Engineer: The target is Polymerase beta nucleotidyltransferase domain-containing protein.

Target sequence: MKKEVLERELAKIIRIGKDFGVEKVLLFGSCLEEVESAQDIDIAVKGVKPERFFEMYGKILGVVDSEVDLIPLEDAREHFAKRILEKGRLIYGK

Starting minibinder: SLELIRLGREFLDAVEEFLRENGIKKKPLQRMIEEARENLGDEEKAMRELSHLVGIVDGAYADRSEKLKRAADALQAEIDRLEAERAAAQ

Folding the sequences together gives this model.
């Protein structure tokens, strides 16, 4: 995936995340280190109401061309969530 | 519930048809559809997994297909009815 394409897709994901009130959006996985060979965009979000998460995911899937894996940090196993928070790239929030 | 299974199958078929007709290939969505279809016989799992897919469809596609919107709305109505019955039984 070209870096320019990734940046455009991330902008869409962040915009939609803001509409749903996300606290944090983090990029992790292969797009973080090896963008050119990455086939999926791995995103973790924090602060979305559980009942609205799948609607938000749908909005994202409706506007992005790339494959996106979206997970709520609240549902990730503790060690995986900690690793994402420590090693991921915070692309929105504090 | 036989009605949940029927409406669930109709909804899943409508989603797959919509995706095919529009050339949409999303692996996470395909996995969710496959799992929901596999679990139609387990009412609790079906209600949860189909509700997740209705949310995705509402966010992504329902305004682009009247058939898909109707299938999603009918399914959600049956899920809501079943949830009300389970709450009243407790």

The structures and binding effects here, however plausible, are computed rather than measured.

The first design combines K27->Q and H52->L. Binder K27 lies against target E67 and hydrogen-bonds to it through the backbone, while binder H52 rests on target F54. True or false: compared with the starting binder, this pair changes predicted binding very little.

Analyst: False; predicted binding deteriorates sharply, so the starting binder remains the running best. No reliable bound arrangement emerges, which leaves no new contacts to interpret and no way to divide the blame.

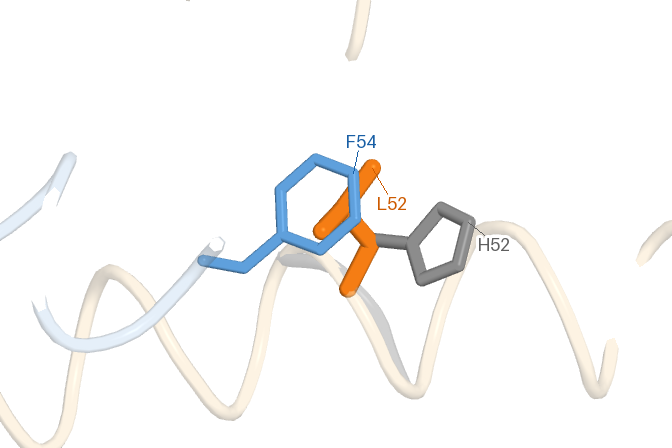
H52->L beside target F54, with the variant laid onto the earlier pose and the old side chain gray, the new one orange and the target blue. These views use one predicted model apiece and draw its polar contacts as dashes; only those that persist from model to model count as bonds in the text.

Engineer: Binder P28, in helix 2, only grazes target Y57, E67, V68 and D69. Hypothetically, would P28->K make this binder worse at binding or better?

Analyst: Far better, by prediction, and it becomes the running best. K28 forms a salt bridge with target D69. Elsewhere, binder K26 gains a hydrogen bond to the target's D65 backbone, and binder M32 loses contact with target F54. Pairing a positive side chain with an acidic one probably helps, though removing proline may also relax the local backbone.

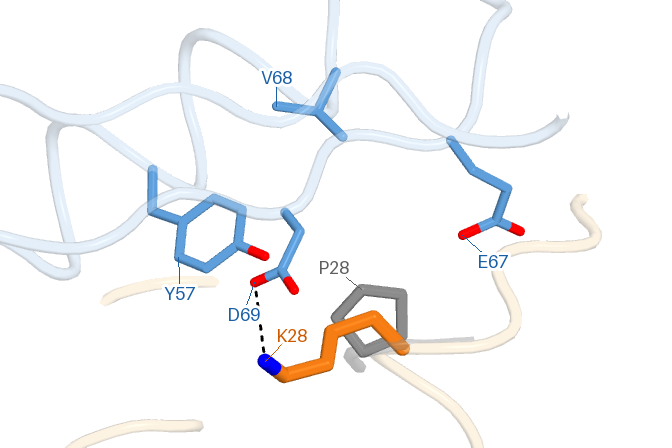
P28->K with target Y57, E67, V68 and D69.

Engineer: Binder K28 now pairs with target D69, and binder A60, in helix 3, sits against target G58. Does K28->E with A60->S favour binding or disfavour it?

Analyst: It strongly disfavours predicted binding. E28 puts a negative charge beside target D69, while S60 still meets target G58. Binder K26 loses its bond to target D65, and a new salt bridge from binder K27 to target D40 fails to compensate. Repulsion is the likely problem, although the serine's share isn't isolated.

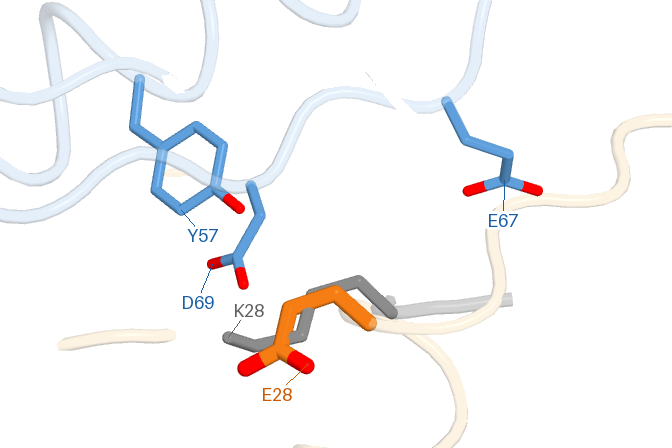
K28->E with target Y57, E67 and D69.

Engineer: Starting again from that salt bridge to target D69 and the alanine against target G58, tell me what K28->Y with A60->M does to affinity.

Analyst: It lowers predicted affinity. Y28 hydrogen-bonds to target D40 and lies against D40, V68 and D69, while M60 keeps the contact with target G58. The ring's broader contact may be a poor trade for the charge pair, but the larger methionine could also cost something.

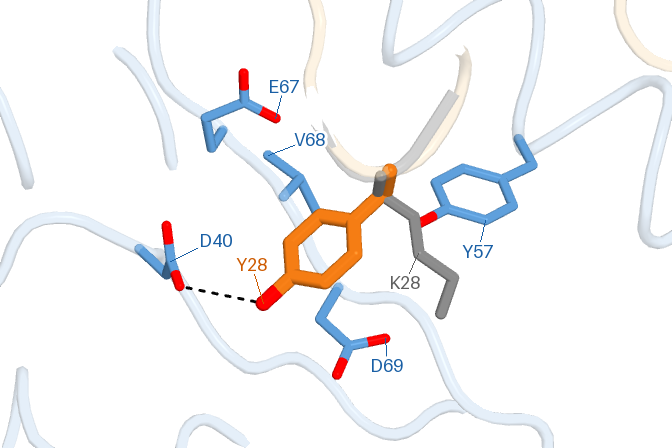
K28->Y with target D40, Y57, E67, V68 and D69.

Engineer: Binder G59, in helix 3, just skims target E55, G58 and K59. Say whether G59->D raises binding when combined with K28->H, which replaces the partner of target D69.

Analyst: It doesn't; predicted binding falls steeply, and the binder can't be placed with confidence. Histidine is shorter than lysine and mostly uncharged, and aspartate adds bulk and charge where there was no side chain. Either could be responsible.

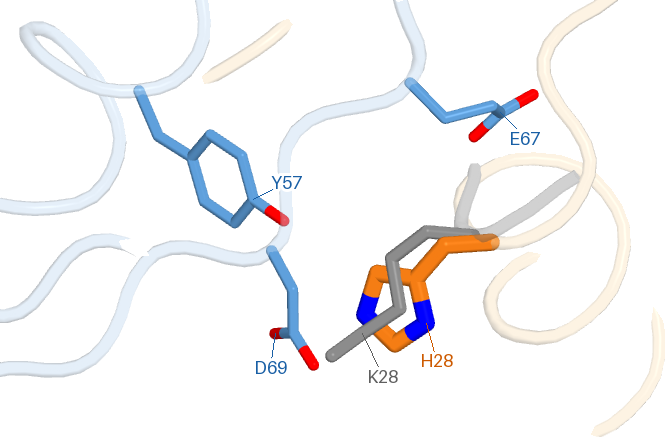
K28->H, laid onto the earlier pose, with target Y57, E67 and D69.

Engineer: Binder K26, in a loop, hydrogen-bonds to the backbone of target loop residues V64, D65 and S66. True or false: compared with the running best, K26->H changes binding very little.

Analyst: False; modelled binding deteriorates. H26 settles against target L61 and E67 and gives up those hydrogen bonds. Lysine's long reach and charged tip probably suit the loop's backbone carbonyls better than a short, rigid ring does.

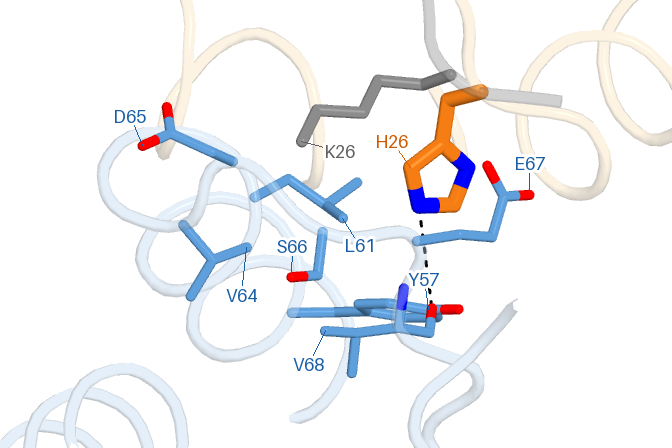
K26->H with target L61, V64, D65, S66 and E67.

Engineer: Binder H52, in helix 3, leans on target F54. Hypothetically, would H52->Q make binding worse or better?

Analyst: Neither better nor worse, as predicted, so the running best keeps histidine. Q52 also touches target F54. That suggests the contact doesn't require a ring, and a neutral polar side chain of similar size can serve.

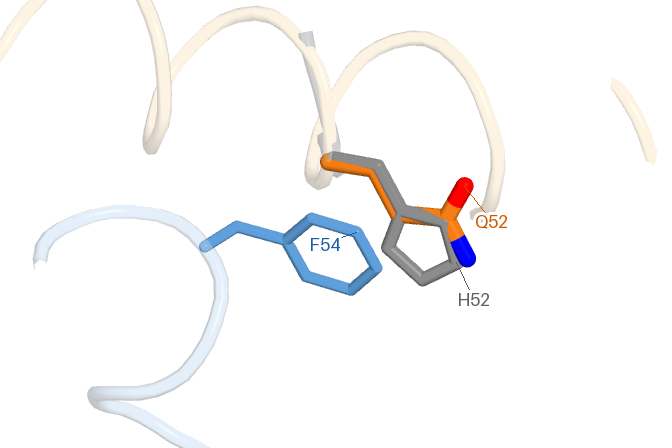
H52->Q beside target F54.

Engineer: Back to binder G59 and its glancing contact with target E55, G58 and K59. Does G59->I alone favour binding or disfavour it?

Analyst: It heavily disfavours it in the prediction, with no dependable bound structure. My inference is that the binder's helix passes too close to the target's helix here to accommodate a branched side chain. A residue that makes little contact can still matter by leaving room.

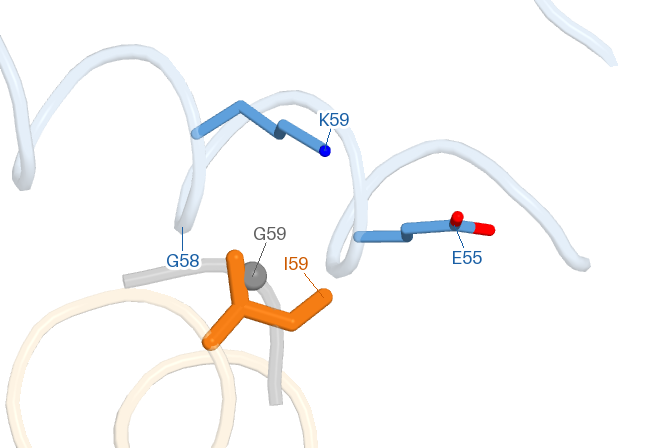
G59->I with target E55, G58 and K59.

Engineer: Binder K27, in helix 2, rests on target E67 and makes a backbone hydrogen bond to it. Tell me what K27->N does to affinity.

Analyst: It greatly lowers computed affinity. Yet N27 keeps both interactions and adds a hydrogen bond to target E67, so the contacts don't explain the loss. Removing positive charge near an acidic surface might matter, as might asparagine's weaker tendency to form a helix.

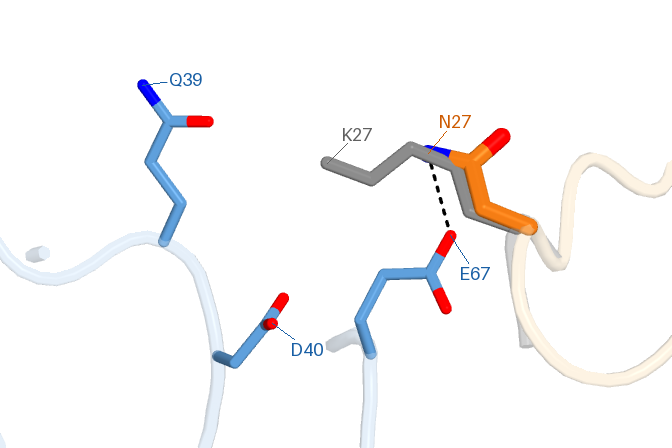
K27->N with target Q39, D40 and E67.

Engineer: Binder D63, in helix 3, has no consistent contact with the target. Say whether D63->E raises binding.

Analyst: It does, by prediction, and E63 joins K28 in the running best. Glutamate makes no lasting target contact either, so the interface offers no direct explanation. It generally suits helices better than aspartate and may steady this one without changing the charge.

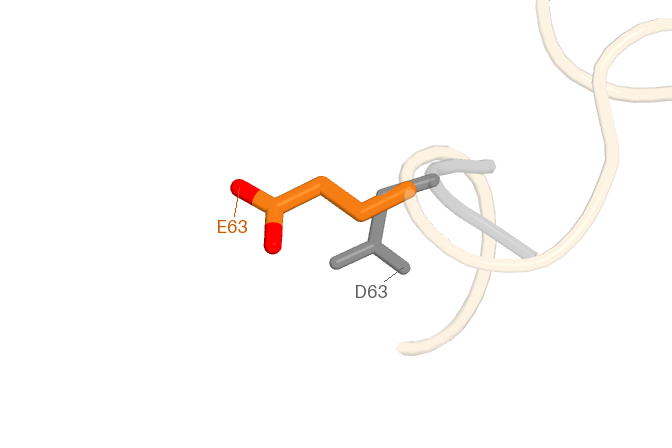
D63->E, with no target residue near enough to draw.

Engineer: In this new running best, binder K26 still bonds to the backbone of target V64, D65 and S66. True or false: K26->H changes binding very little here.

Analyst: False; predicted binding deteriorates again. H26 touches only target L61, and the bonds to the loop are gone. The same result on both backgrounds strengthens the inference that those bonds are worth more than the ring's contact.

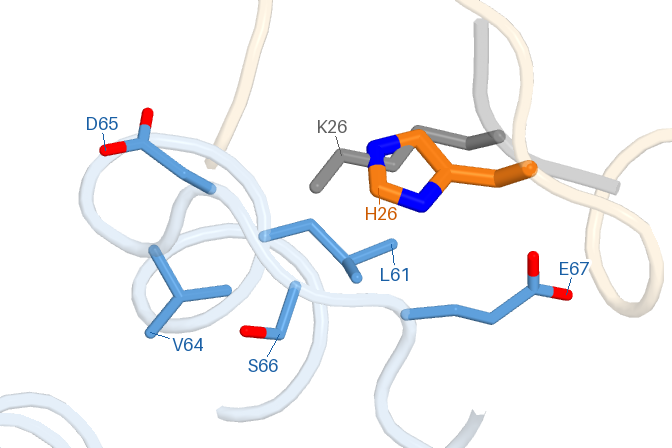
K26->H beside target L61 and residues V64 through E67.

Engineer: Binder I56, in helix 3, nestles against target F54 and G58, and its backbone hydrogen-bonds to that of F54. Hypothetically, would I56->F make binding worse or better?

Analyst: Much worse, as modelled. F56 spreads across target F54, Y57, G58 and L61, but the backbone bond disappears. The larger ring may prop the helices apart, so touching more residues needn't mean fitting better.

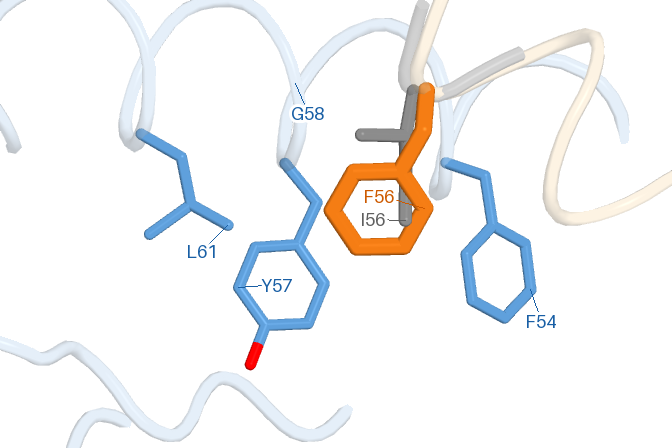
I56->F with target F54, Y57, G58 and L61.

Engineer: Binder H52 still rests on target F54. Does H52->W favour binding or disfavour it?

Analyst: It disfavours predicted binding by a wide margin. W52 still meets target F54, so the contact alone doesn't account for the drop. Tryptophan may be too bulky for a space that accepts histidine or glutamine.

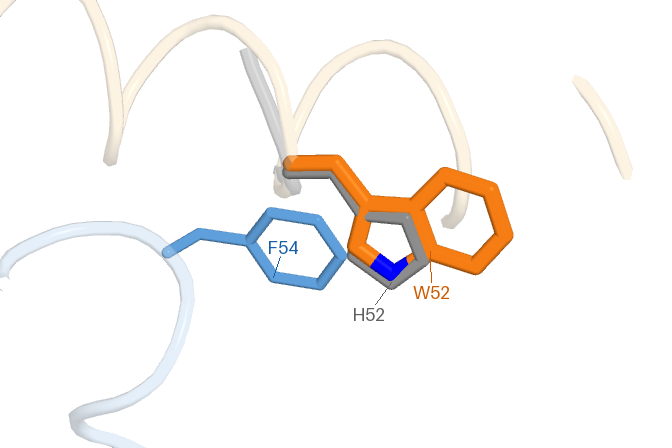
H52->W beside target F54.

Engineer: At that same contact between histidine and target F54, tell me what H52->Y does to affinity.

Analyst: Expected affinity drops a long way. Y52 also lies against target F54. As with tryptophan, size is a possible cause, and an aromatic residue on the target evidently doesn't guarantee that a large aromatic partner will suit it.

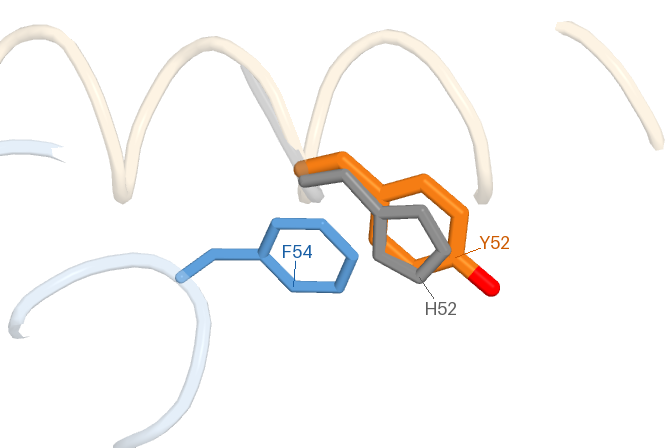
H52->Y beside target F54.

Engineer: Say whether H52->D, which puts a smaller residue in place of the histidine on target F54, raises binding.

Analyst: It doesn't; it lowers computed binding severely. D52 keeps the contact, and binder M32 reaches target F54 as well. Excess bulk can't explain this one. More likely, a charged carboxylate is costly beside a nonpolar ring, where it loses some access to water.

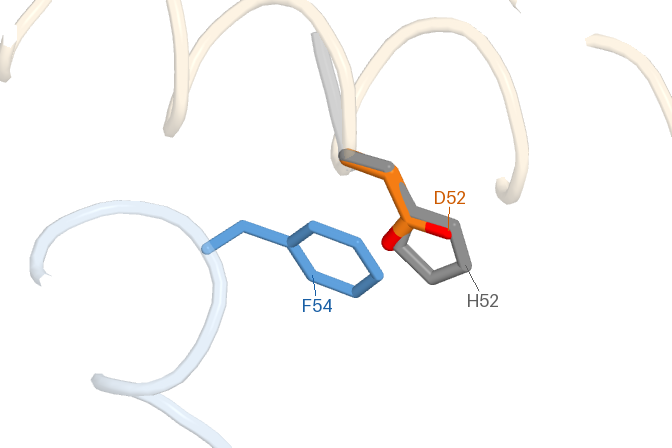
H52->D beside target F54.

Engineer: The next design pairs I56->L with G59->E. Binder I56 touches target F54 and G58, with a backbone bond to F54, and binder G59 brushes target E55, G58 and K59. True or false: compared with the running best, binding changes very little.

Analyst: False; predicted binding deteriorates badly, and no trustworthy placement emerges. That fits the idea that position 59 lacks room, as with aspartate and isoleucine there. Leucine's different branching at 56 could contribute too.

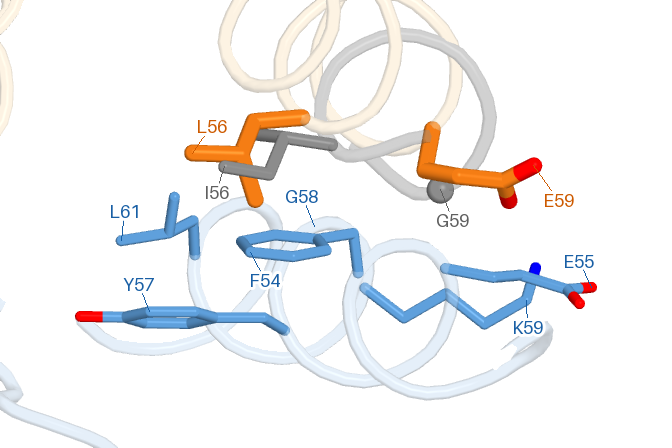
I56->L and G59->E with target F54, E55, Y57, G58, K59 and L61.

Engineer: Binder G55, in helix 3, hardly reaches target F54 and E55, while binder H52 sits on that F54. Hypothetically, would H52->Q with G55->P make binding worse or better?

Analyst: Better, by prediction, and both enter the running best. Q52 stays on target F54, and P55 fits against target F54 and E55. Binder A60 gains a backbone-to-backbone hydrogen bond with target G58 and touches target L61. Binder K28 reaches target Y57, though binder K27 no longer lies against target E67.

Since H52->Q alone makes little difference on an earlier background, proline probably drives the gain, perhaps by filling a gap with its compact nonpolar ring. It is never tested alone, so the two may cooperate.

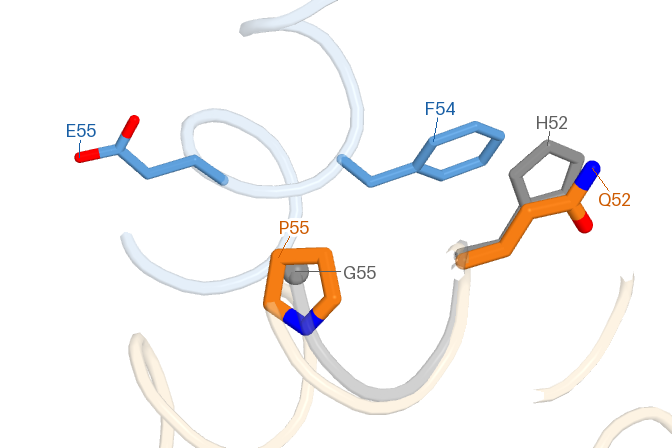
G55->P and H52->Q with target F54 and E55.

Engineer: Binder K26 retains its bonds to the backbone of target V64, D65 and S66, and binder I79, in helix 4, has no regular target contact. Does K26->H with I79->L favour binding or disfavour it?

Analyst: It disfavours modelled binding. H26 trades those bonds for contact with target L61 and E67 and a hydrogen bond to the target's V68 backbone, while L79 stays off the interface. Binder K28 gains a bond to the target's L70 backbone but leaves target Y57, and binder I56 leaves target G58. Histidine is the likelier cause, given its losses on its own.

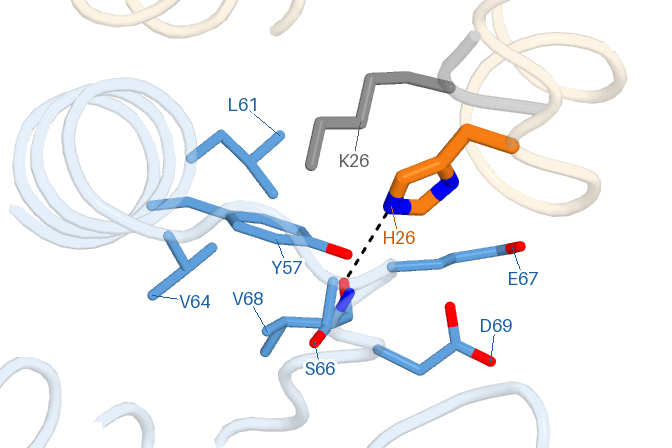
K26->H with target Y57, L61, V64, S66, E67 and V68.

Engineer: Binder A72, also in helix 4, makes no sustained contact with the target. Tell me what A72->I does to affinity.

Analyst: It leaves predicted affinity about unchanged, and the mutation isn't kept. I72 doesn't engage the target either, so the extra nonpolar bulk presumably has nothing to contribute to the interface.

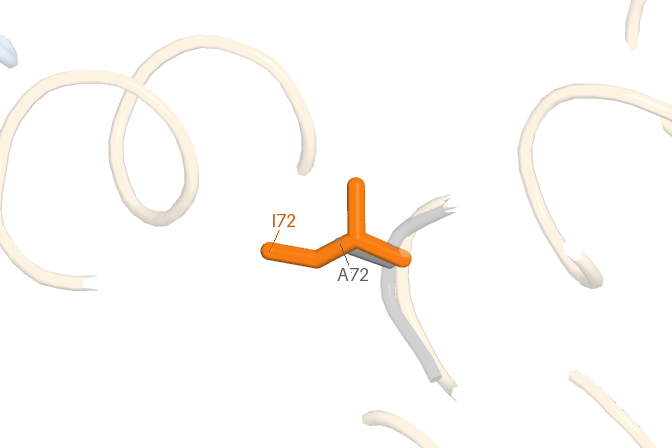
A72->I, with no target residue near enough to draw.

Engineer: Which design is best overall?

Analyst: The one carrying P28->K, H52->Q, G55->P and D63->E. It is predicted to bind far better than the starting binder, with a confidently modelled interface.

Its sequence is: SLELIRLGREFLDAVEEFLRENGIKKKKLQRMIEEARENLGDEEKAMRELSQLVPIVDGAYAERSEKLKRAADALQAEIDRLEAERAAAQ

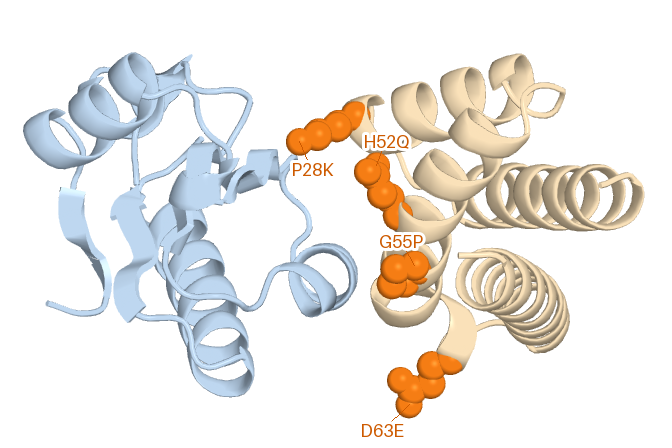
The whole final complex, with the target pale blue, the binder pale orange and side chains that differ from the start as orange spheres.

Engineer: What does this target want from a binder?

Analyst: The predictions favour lysines facing the target's acidic stretch from V64 to D69. Binder K26 bonds to the loop backbone, K27 holds target E67 through a backbone bond, and K28 pairs with target D69. Against the target helix from F54 to L61, they favour a close fit of modest side chains on the binder: neutral histidine or glutamine at 52, proline at 55 alongside that glutamine, isoleucine at 56, glycine at 59 and, less certainly, alanine at 60. Glutamate at binder position 63 seems to help indirectly.

On the binder, they argue against giving up those lysines, placing an acid at 28 or 52, putting large aromatics at 52 or 56, and adding a side chain at 59. Several designs gain contacts yet lose predicted affinity, so matching charge and shape appears to matter more than touching more of the target.